A phenylalanine in the C-terminal loop of the target, an ImmA/IrrE family metallo-endopeptidase from Histophilus somni, offered an aromatic ring for a 70-residue minibinder to enclose. All structures and outcomes described here were predicted by modelling, and none was checked by experiment.

Target sequence: MQEVEVISTALNFCHEFGLTKKSRKKCEKVFQQIEERSNFIINLSIKSDEEWKETTGNLTRGHFDPSTFTITIPESIYELACRGDRTSLFIIFHEFGHLFLGHRAVLHNAKVPPTKNEDAEWQADTFAEIVLERLGFYTSPQLELDFGGM

Starting binder: SLSRLRLTVPLDADDPEAVAVFEEIAAALRSGDRSGLSPKAREALEEIERQAERYDPEELAILFRHLIRR

Predicted starting complex, target first:
């Protein structure tokens, strides 16, 4: 997937689900809307931290299963995300990135680094970064670009 | 026409090439002369123009920042 397609998919996601700076501490409603609008084809599954440790060894902090369209998140991460925690929101939106970018099963060819267009993890990170930018998490020097003046 | 559009673009100080692309586009818009734009600058400006009615200014600024970064 080309970088411009990743950017546009992330912005379309933000636009469709009404994400703004006001949404930062209200993302529980966003997650519910995603499930409801998909008629529960898309699922956000919350596991207790104990169950997560037992099944995953805490080797990951979230998971996306493309065969079931299910994102699974430990309860402590989900609760922090609903309160607006930056790292926890990044984890969840990274997994939604895999879903909305149409990523399939993880490739096990670890011996050959993917190109940018093949790097599903970089693409999911980019998706999450754009969503967090829309939520107002990043500050940078700002310059004005003026399209008018003719 | 985009005559009323103004974007407040957050720029990463760690990406001087992105700052250079921004300045190239800003100069072209001030002069009204786009003929000297680099391919990256031209593509970024054209994409903003294509998407201008779809997205609000904050979304366009995010799009622009990602189009011009490394």
């Amino acid at each position: 997937m080309q970088e411009v397609e990743v950017i546009s998919t992330a912005l379309n996601f933000c636009h469709e689900f009404g994400l703004t700076k006001k949404s930062r501490k209200k993302c529980e409603k966003v997650f519910q809307q995603i499930e409801e609008r998909s008629n529960f084809i898309i699922n956000l599954s919350i596991k207790s931290d104990e169950e997560w440790k037992e099944t995953t060894g805490n080797l990951t902090r979230g998971h996306f299963d493309p065969s079931t369209f299910t994102i699974t998140i430990p309860e402590s991460i989900y609760e922090l995300a609903c309160r607006g925690d930056r790292t926890s929101l990044f984890i969840i939106f990274h997994e939604f990135g895999h879903l909305f970018l149409g990523h399939r099963a993880v490739l096990h060819n670890a011996k050959v680094p993917p190109t940018k267009n093949e790097d599903a993890e970089w693409q999911a990170d980019t998706f999450a970064e754009i969503v967090l930018e829309r939520l107002g998490f990043y500050t940078s020097p700002q310059l004005e670009l003026d399209f008018g003046g003719m | 026409s985009l005559s009323r559009l103004r974007l407040t673009v957050p720029l990463d100080a760690d990406d001087p090439e992105a700052v250079a692309v921004f300045e190239e586009i800003a100069a072209a818009l001030r002069s009204g002369d786009r003929s000297g734009l680099s391919p990256k600058a031209r593509e970024a400006l054209e994409e903003i123009e294509r998407q201008a009615e779809r997205y609000d200014p904050e979304e366009l600024a995010i799009l622009f920042r990602h189009l011009i970064r490394r």

That phenylalanine, Phe147, followed a short target strand, Gln142 to Asp146. The binder paired its own strand with this segment and covered it with hydrophobic side chains from helices 1 and 2. Binder helix 3 lay against a helical patch that included target Leu11, Ile130, Glu133 and Arg134. Each variant carried mutations in the binder and was compared with the template, the best design up to that point.

## Variant 1

S3A with Y55F was strongly favored by the calculation and became the template. Binder loop residue Tyr55 had packed on target Leu11 and hydrogen-bonded to Asn12. Phe55 gave up that bond but packed on target Ser8, Leu11 and Asn12, suggesting that a plain aromatic ring suited this surface. Residue 3 only grazed the target's tail before and after. Neither mutation was tested alone.

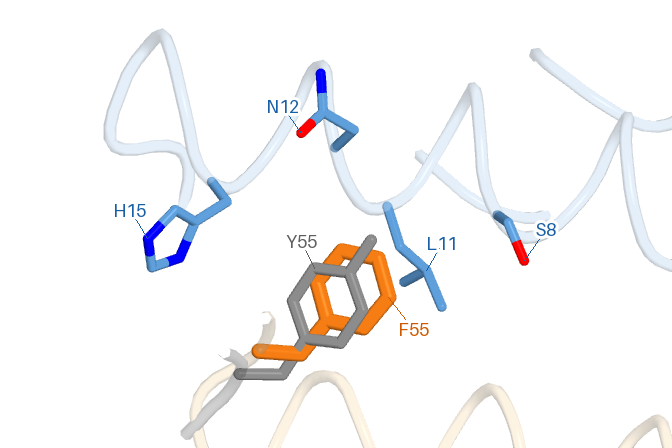
Y55F beside target Ser8, Leu11, Asn12 and His15, with the old side chain gray, the new one orange and target residues blue. These views use one predicted model apiece and draw its polar contacts as dashes; the text goes by what most predictions agree on, which may be fewer bonds.

## Variant 2

L5R with H66N ranked worse. In the binder's N-terminal loop, Leu5 had packed on target Phe147, whereas arginine made only a backbone hydrogen bond there. In helix 3, Asn66 preserved the histidine's hydrogen bond to target Glu133 and its contact with Ile130, but no longer packed on Ile7 or Glu133. Reduced packing at either position could explain the decline.

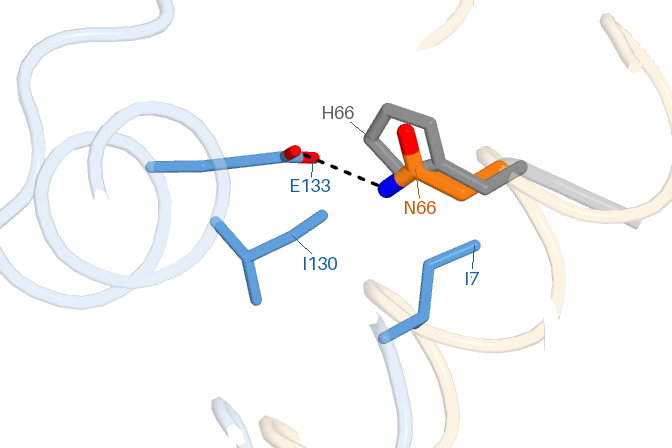
H66N with target Ile7, Ile130 and Glu133.

## Variant 3

The calculation strongly disfavored L63M combined with H66N. Binder Leu63 had sat lightly against the target's N-terminal helix, and methionine packed on Ile7, Ser8 and Leu11 there. Asn66 retained the histidine's contacts apart from packing on target Glu133. With contacts mostly preserved or added, the size of the drop remained unexplained.

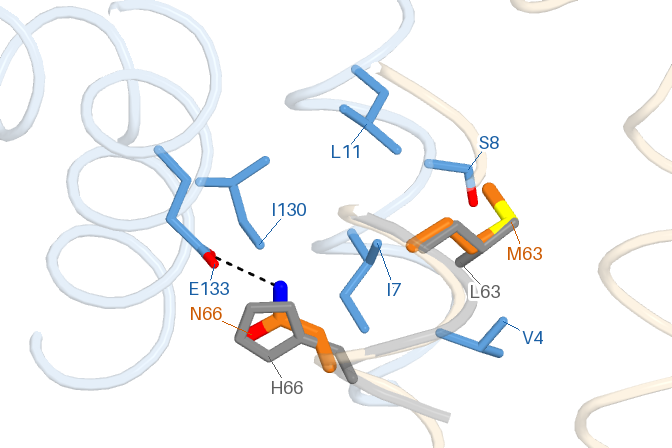
H66N and L63M with target Val4, Ile7, Ser8, Leu11, Ile130 and Glu133.

## Variant 4

I48F and E58R together ranked far worse. In binder helix 2, Phe48 reached target Phe147, which isoleucine had not steadily contacted. In helix 3, Arg58 replaced a salt bridge to target Arg134 with a positive charge near both Arg134 and Lys21. Repulsion may have contributed, although the bulkier Phe48 could also have been responsible.

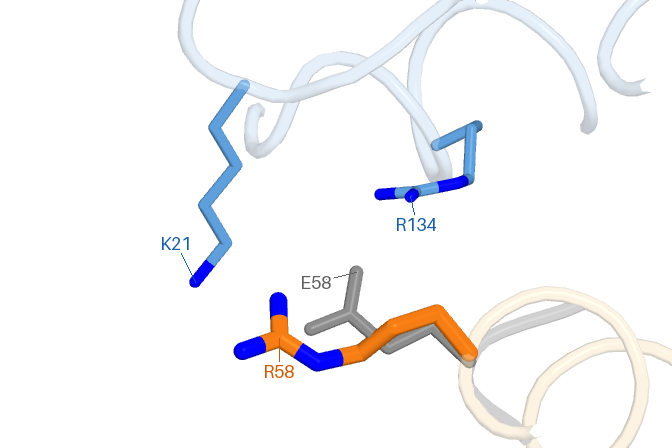
E58R near target Lys21 and Arg134.

## Variant 5

A3Q, V9G and V19W were jointly disfavored. Binder Gln3 gained packing on target Phe147, while Trp19 in helix 1, like the valine before it, only brushed the Leu143 region. Gly9 made a backbone hydrogen bond to target Leu143, which Val9 had lightly touched. Glycine's flexibility may have destabilized the binder strand despite that bond.

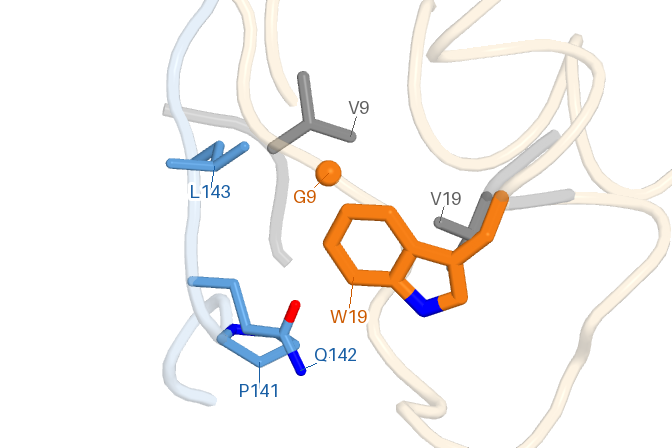
V9G and V19W near target Pro141, Gln142 and Leu143, with the old binder overlaid on the new pose.

## Variant 6

L2K paired with R6Y ranked below the template. Binder residue 2 traded a slight contact with target Phe147 for one with Gly149. On the binder strand, Tyr6 packed on target Asp146, where arginine had lacked a steady contact, and binder Arg4 formed a salt bridge to that aspartate. These gains did not account for the outcome.

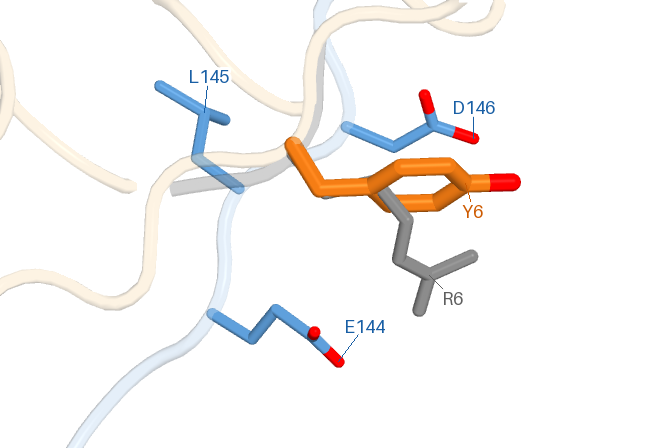
R6Y with target Glu144, Leu145 and Asp146.

## Variant 7

The calculation disfavored F22I with L29H, both in binder helix 1. Phe22 had packed on target Leu145, and the smaller isoleucine packed on Leu143 instead. His29 kept the leucine's contact with target Met150 and hydrogen-bonded to the Asp146 backbone, but left Phe147. The new polar contact apparently did not make up for the lost hydrophobic ones.

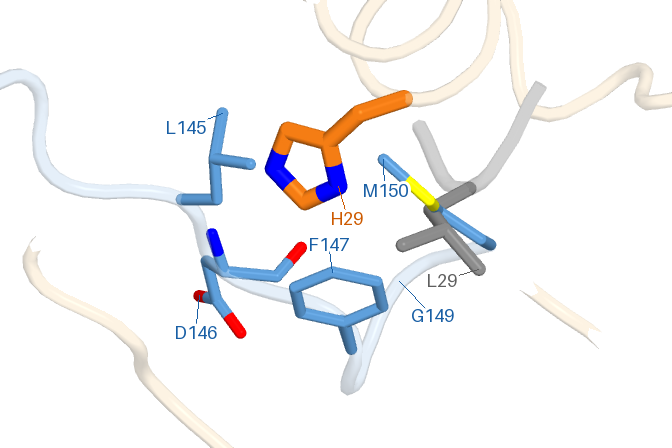
L29H with target Leu145, Asp146, Phe147, Gly149 and Met150.

## Variant 8

A26S, F64H and H66D ranked far worse as a set, and no reliable pose emerged. Binder Ala26 and Phe64 had made no steady target contacts, whereas His66 had engaged target Ile7, Ile130 and Glu133. Aspartate could have repelled Glu133, and the other polar replacements could have disturbed the binder's fold, but neither idea could be checked without a dependable structure.

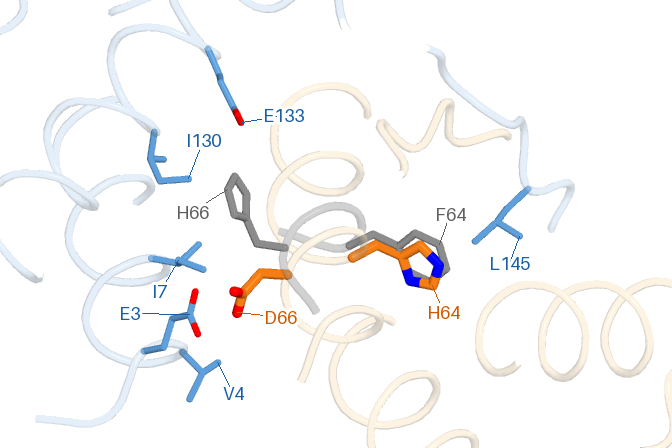
H66D and F64H with target Glu3, Val4, Ile7, Ile130, Glu133 and Leu145.

## Variant 9

Combining R6E, F55G and R65E was strongly disfavored. The pose shifted, and binder Glu6 only skimmed target Leu145. Gly55 lost the ring's packing on target Ser8, Leu11 and Asn12, while Glu65 in helix 3 turned a salt bridge with target Glu133 into a meeting of like charges. Both changes plausibly undermined the fit to the helical patch.

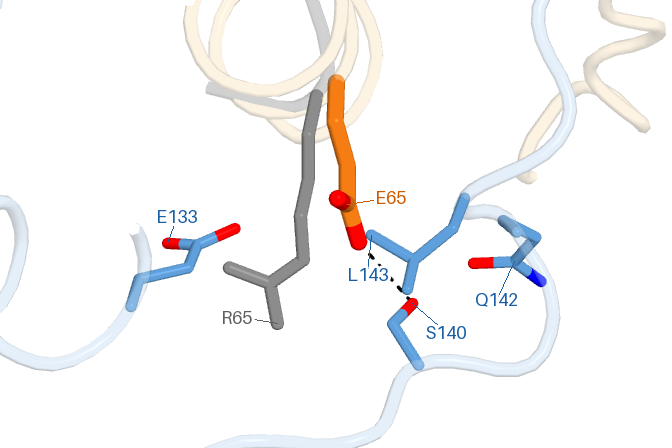
R65E with target Glu133, Ser140, Gln142 and Leu143.

## Variant 10

P10D with E47Q ranked about level with the template, which was retained. On the binder strand, Asp10 kept the proline's packing on target Gln142 and added a hydrogen bond. In helix 2, Gln47 loosened the glutamate's contact with target Val4. The changes may have been unimportant or may have cancelled out.

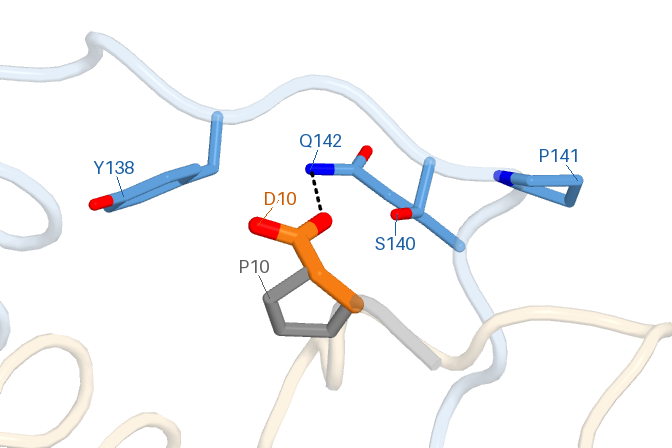
P10D with target Tyr138, Ser140, Pro141 and Gln142.

## Variant 11

Together, L2E, R54K and E58N ranked much worse. Binder residue 2 remained peripheral, and Lys54 at the end of helix 2 brushed target Asn12 and His15 much as arginine had. The clearest change was at Asn58, which lost the salt bridge to target Arg134 and most of its packing there. Its share of the decline was not isolated.

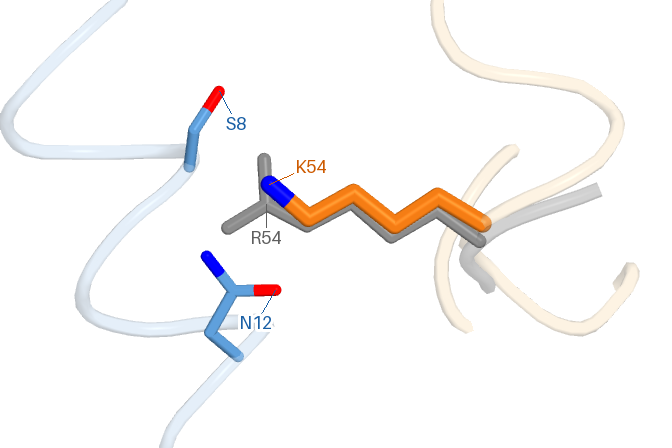
R54K near target Ser8 and Asn12.

## Variant 12

V9L with L11N was disfavored by the calculation. Binder Leu9, like valine, sat only lightly on the target strand. In the following binder loop, Asn11 packed on target Pro141 but lost the leucine's slight contact with Leu143. A polar amide may have suited these nonpolar neighbors poorly, though the contact changes were small.

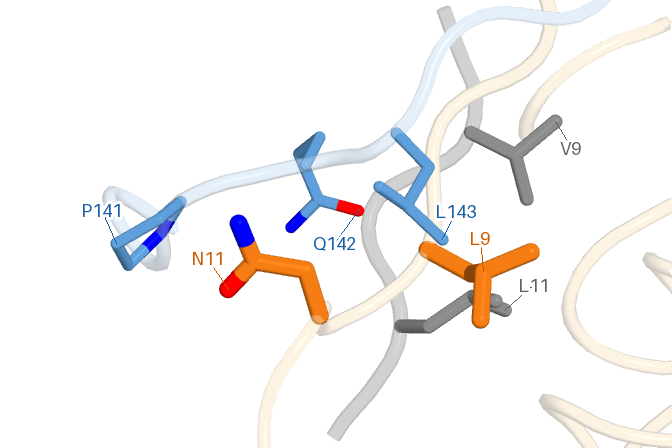
L11N and V9L near target Pro141, Gln142 and Leu143, with the old binder overlaid on the new pose.

## Variant 13

F22M, R54Y and E59F ranked far below the template, with the binder's placement left uncertain. Binder Phe22 had packed on target Leu145, and Arg54 had been marginal. Glu59 in helix 3 had packed on target Leu11 and His15 and hydrogen-bonded to that histidine's side chain and backbone. Phenylalanine could not reproduce those bonds, which offered one possible explanation.

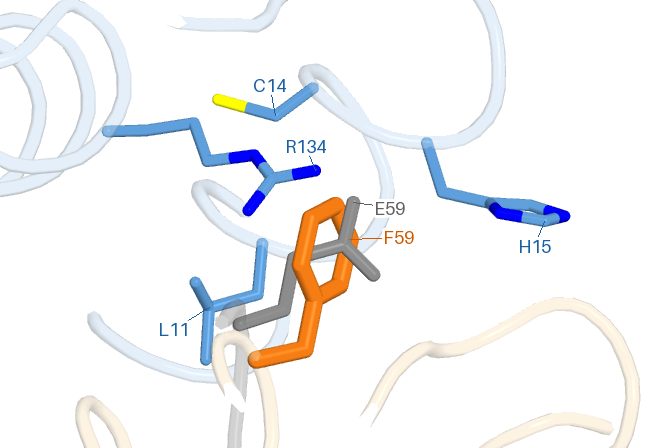
E59F with target Leu11, Cys14, His15 and Arg134.

## Variant 14

L2K with L29I ranked worse. Binder Lys2 lost the leucine's faint contact with target Phe147. Ile29 still packed on Phe147 but no longer on target Met150. These modest losses did not clearly identify a cause, although L2K had also appeared in the disfavored variant 6.

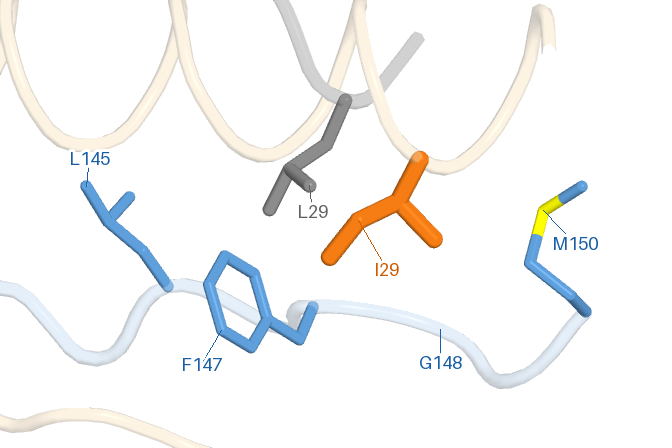
L29I with target Leu145, Phe147, Gly148 and Met150.

## Variant 15

T8S, A26R and F64M were favored together, and this variant became the template. On the binder strand, Ser8 packed on target Gln142, whereas threonine had only grazed Glu144. Arg26 in helix 1 packed on target Leu145, probably through its long aliphatic segment, and Met64 in helix 3 lightly touched the same residue. Neither predecessor had held a steady target contact.

Binder Arg6 also gained packing on target Asp146, as did Leu45 and Ile48 on Phe147. Fuller coverage of the target strand was a plausible reason for the gain, but no single mutation could be credited.

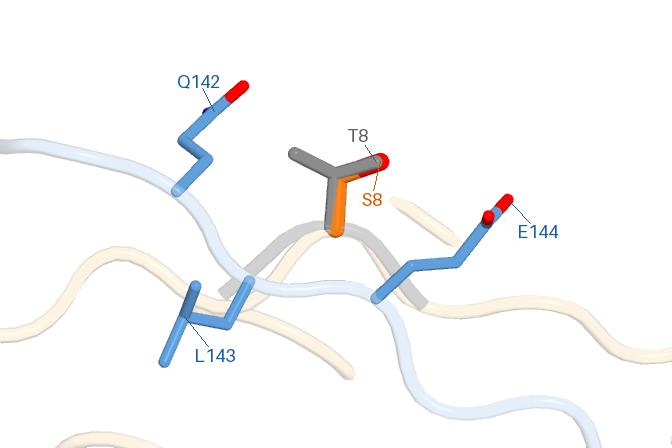
T8S with target Gln142, Leu143 and Glu144.

## Variant 16

F55H, E58R and M64I left the ranking essentially unchanged and were not carried forward. Binder His55 kept packing on target Leu11 and hydrogen-bonded to Ser8. Arg58 lost the salt bridge to target Arg134, and Ile64 packed on Phe147 instead of brushing Leu145. The pose shifted, with the strand pairing slipping by two residues. Charge reversal at position 58 was therefore tolerable in this rearranged complex.

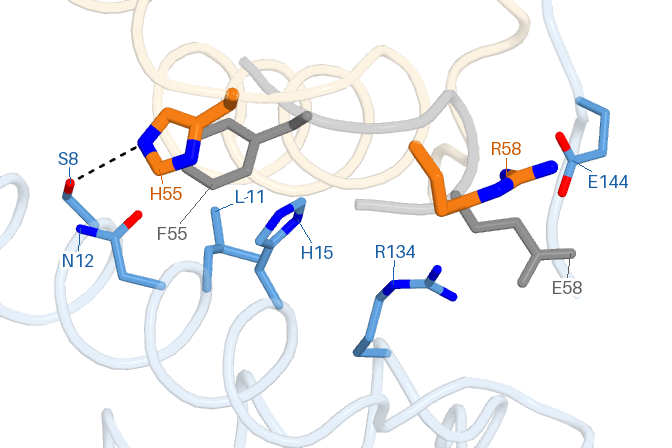
F55H and E58R with target Ser8, Leu11, Asn12, His15, Arg134 and Glu144.

## Variant 17

The calculation neither favored nor disfavored L29V with E58V, so the template stayed. Binder Val29 preserved the leucine's packing on target Leu145 and Phe147. Val58 packed on target Arg134 without a salt bridge. That bridge thus appeared dispensable here, which cautioned against blaming its loss alone for variants 4 and 11.

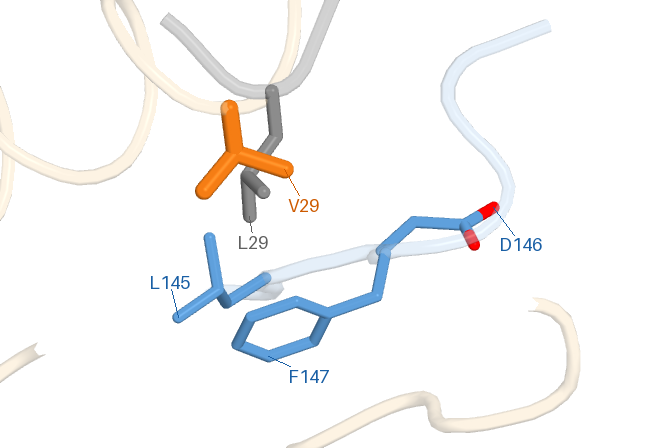
L29V with target Leu145, Asp146 and Phe147.

## Variant 18

R4G, A13P and E58V were strongly disfavored as a group. Neither binder loop residue, Arg4 or Ala13, had steadily contacted the target. Gly4 did not either, Pro13 grazed target Val4, and Val58 again packed on Arg134. The pose shifted, and binder Leu5 lost its backbone bond and packing with target Phe147. Because E58V had been tolerated in variant 17, altered backbone preferences from glycine and proline were the likelier cause.

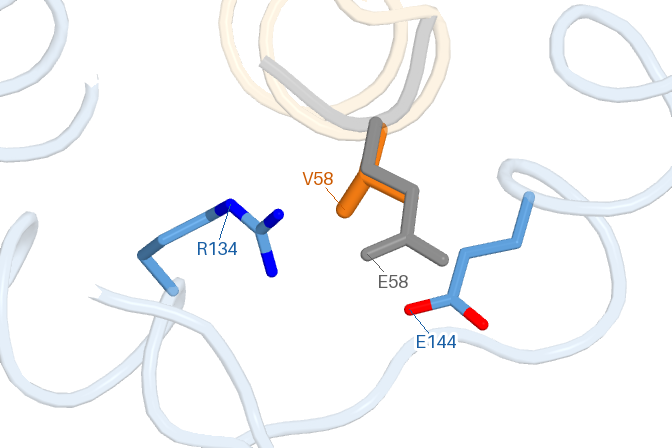
E58V with target Arg134 and Glu144.

## Final design and preferences of the site

Variant 15 was the best overall. It carried S3A, T8S, A26R, Y55F and F64M, ranked far better than the starting binder and had a confidently predicted interface.

Final binder: SLARLRLSVPLDADDPEAVAVFEEIRAALRSGDRSGLSPKAREALEEIERQAERFDPEELAILMRHLIRR

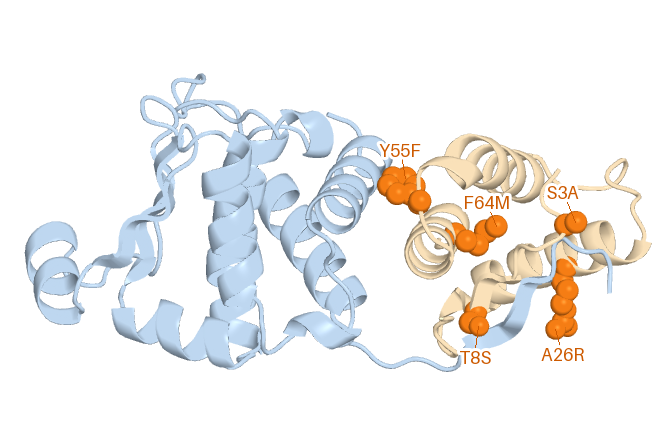
The final complex, with the target pale blue, the binder pale orange and side chains differing from the start as orange spheres.

The predictions favored a binder that paired with the target backbone from Pro141 to Phe147, through binder residues 5, 7, 9 and 11, and covered target Leu143, Leu145 and Phe147 with nonpolar groups. Binder Leu5, Leu7, Leu11, Phe22, Ile25, Leu29, Leu45 and Ile48 supplied that cover, assisted by Arg26, while Arg6 formed a salt bridge with target Asp146.

On the helical patch, the predictions favored a ring at binder position 55 and aliphatic residues at 62 and 63 against target Leu11. The preferred polar partners were binder Glu59 for target His15, and Arg65 and His66 for target Glu133. Binder Asp56 and Glu58 paired with target Arg134, although position 58 tolerated other side chains in some combinations.

The changes to avoid, all inferred from combined mutations, were acidic residues facing target Glu133, replacement of binder His66 or Glu59, polar substitutes in the hydrophobic cover, and glycine at binder positions 4, 9 or 55. Additional contacts alone did not reliably improve the ranking.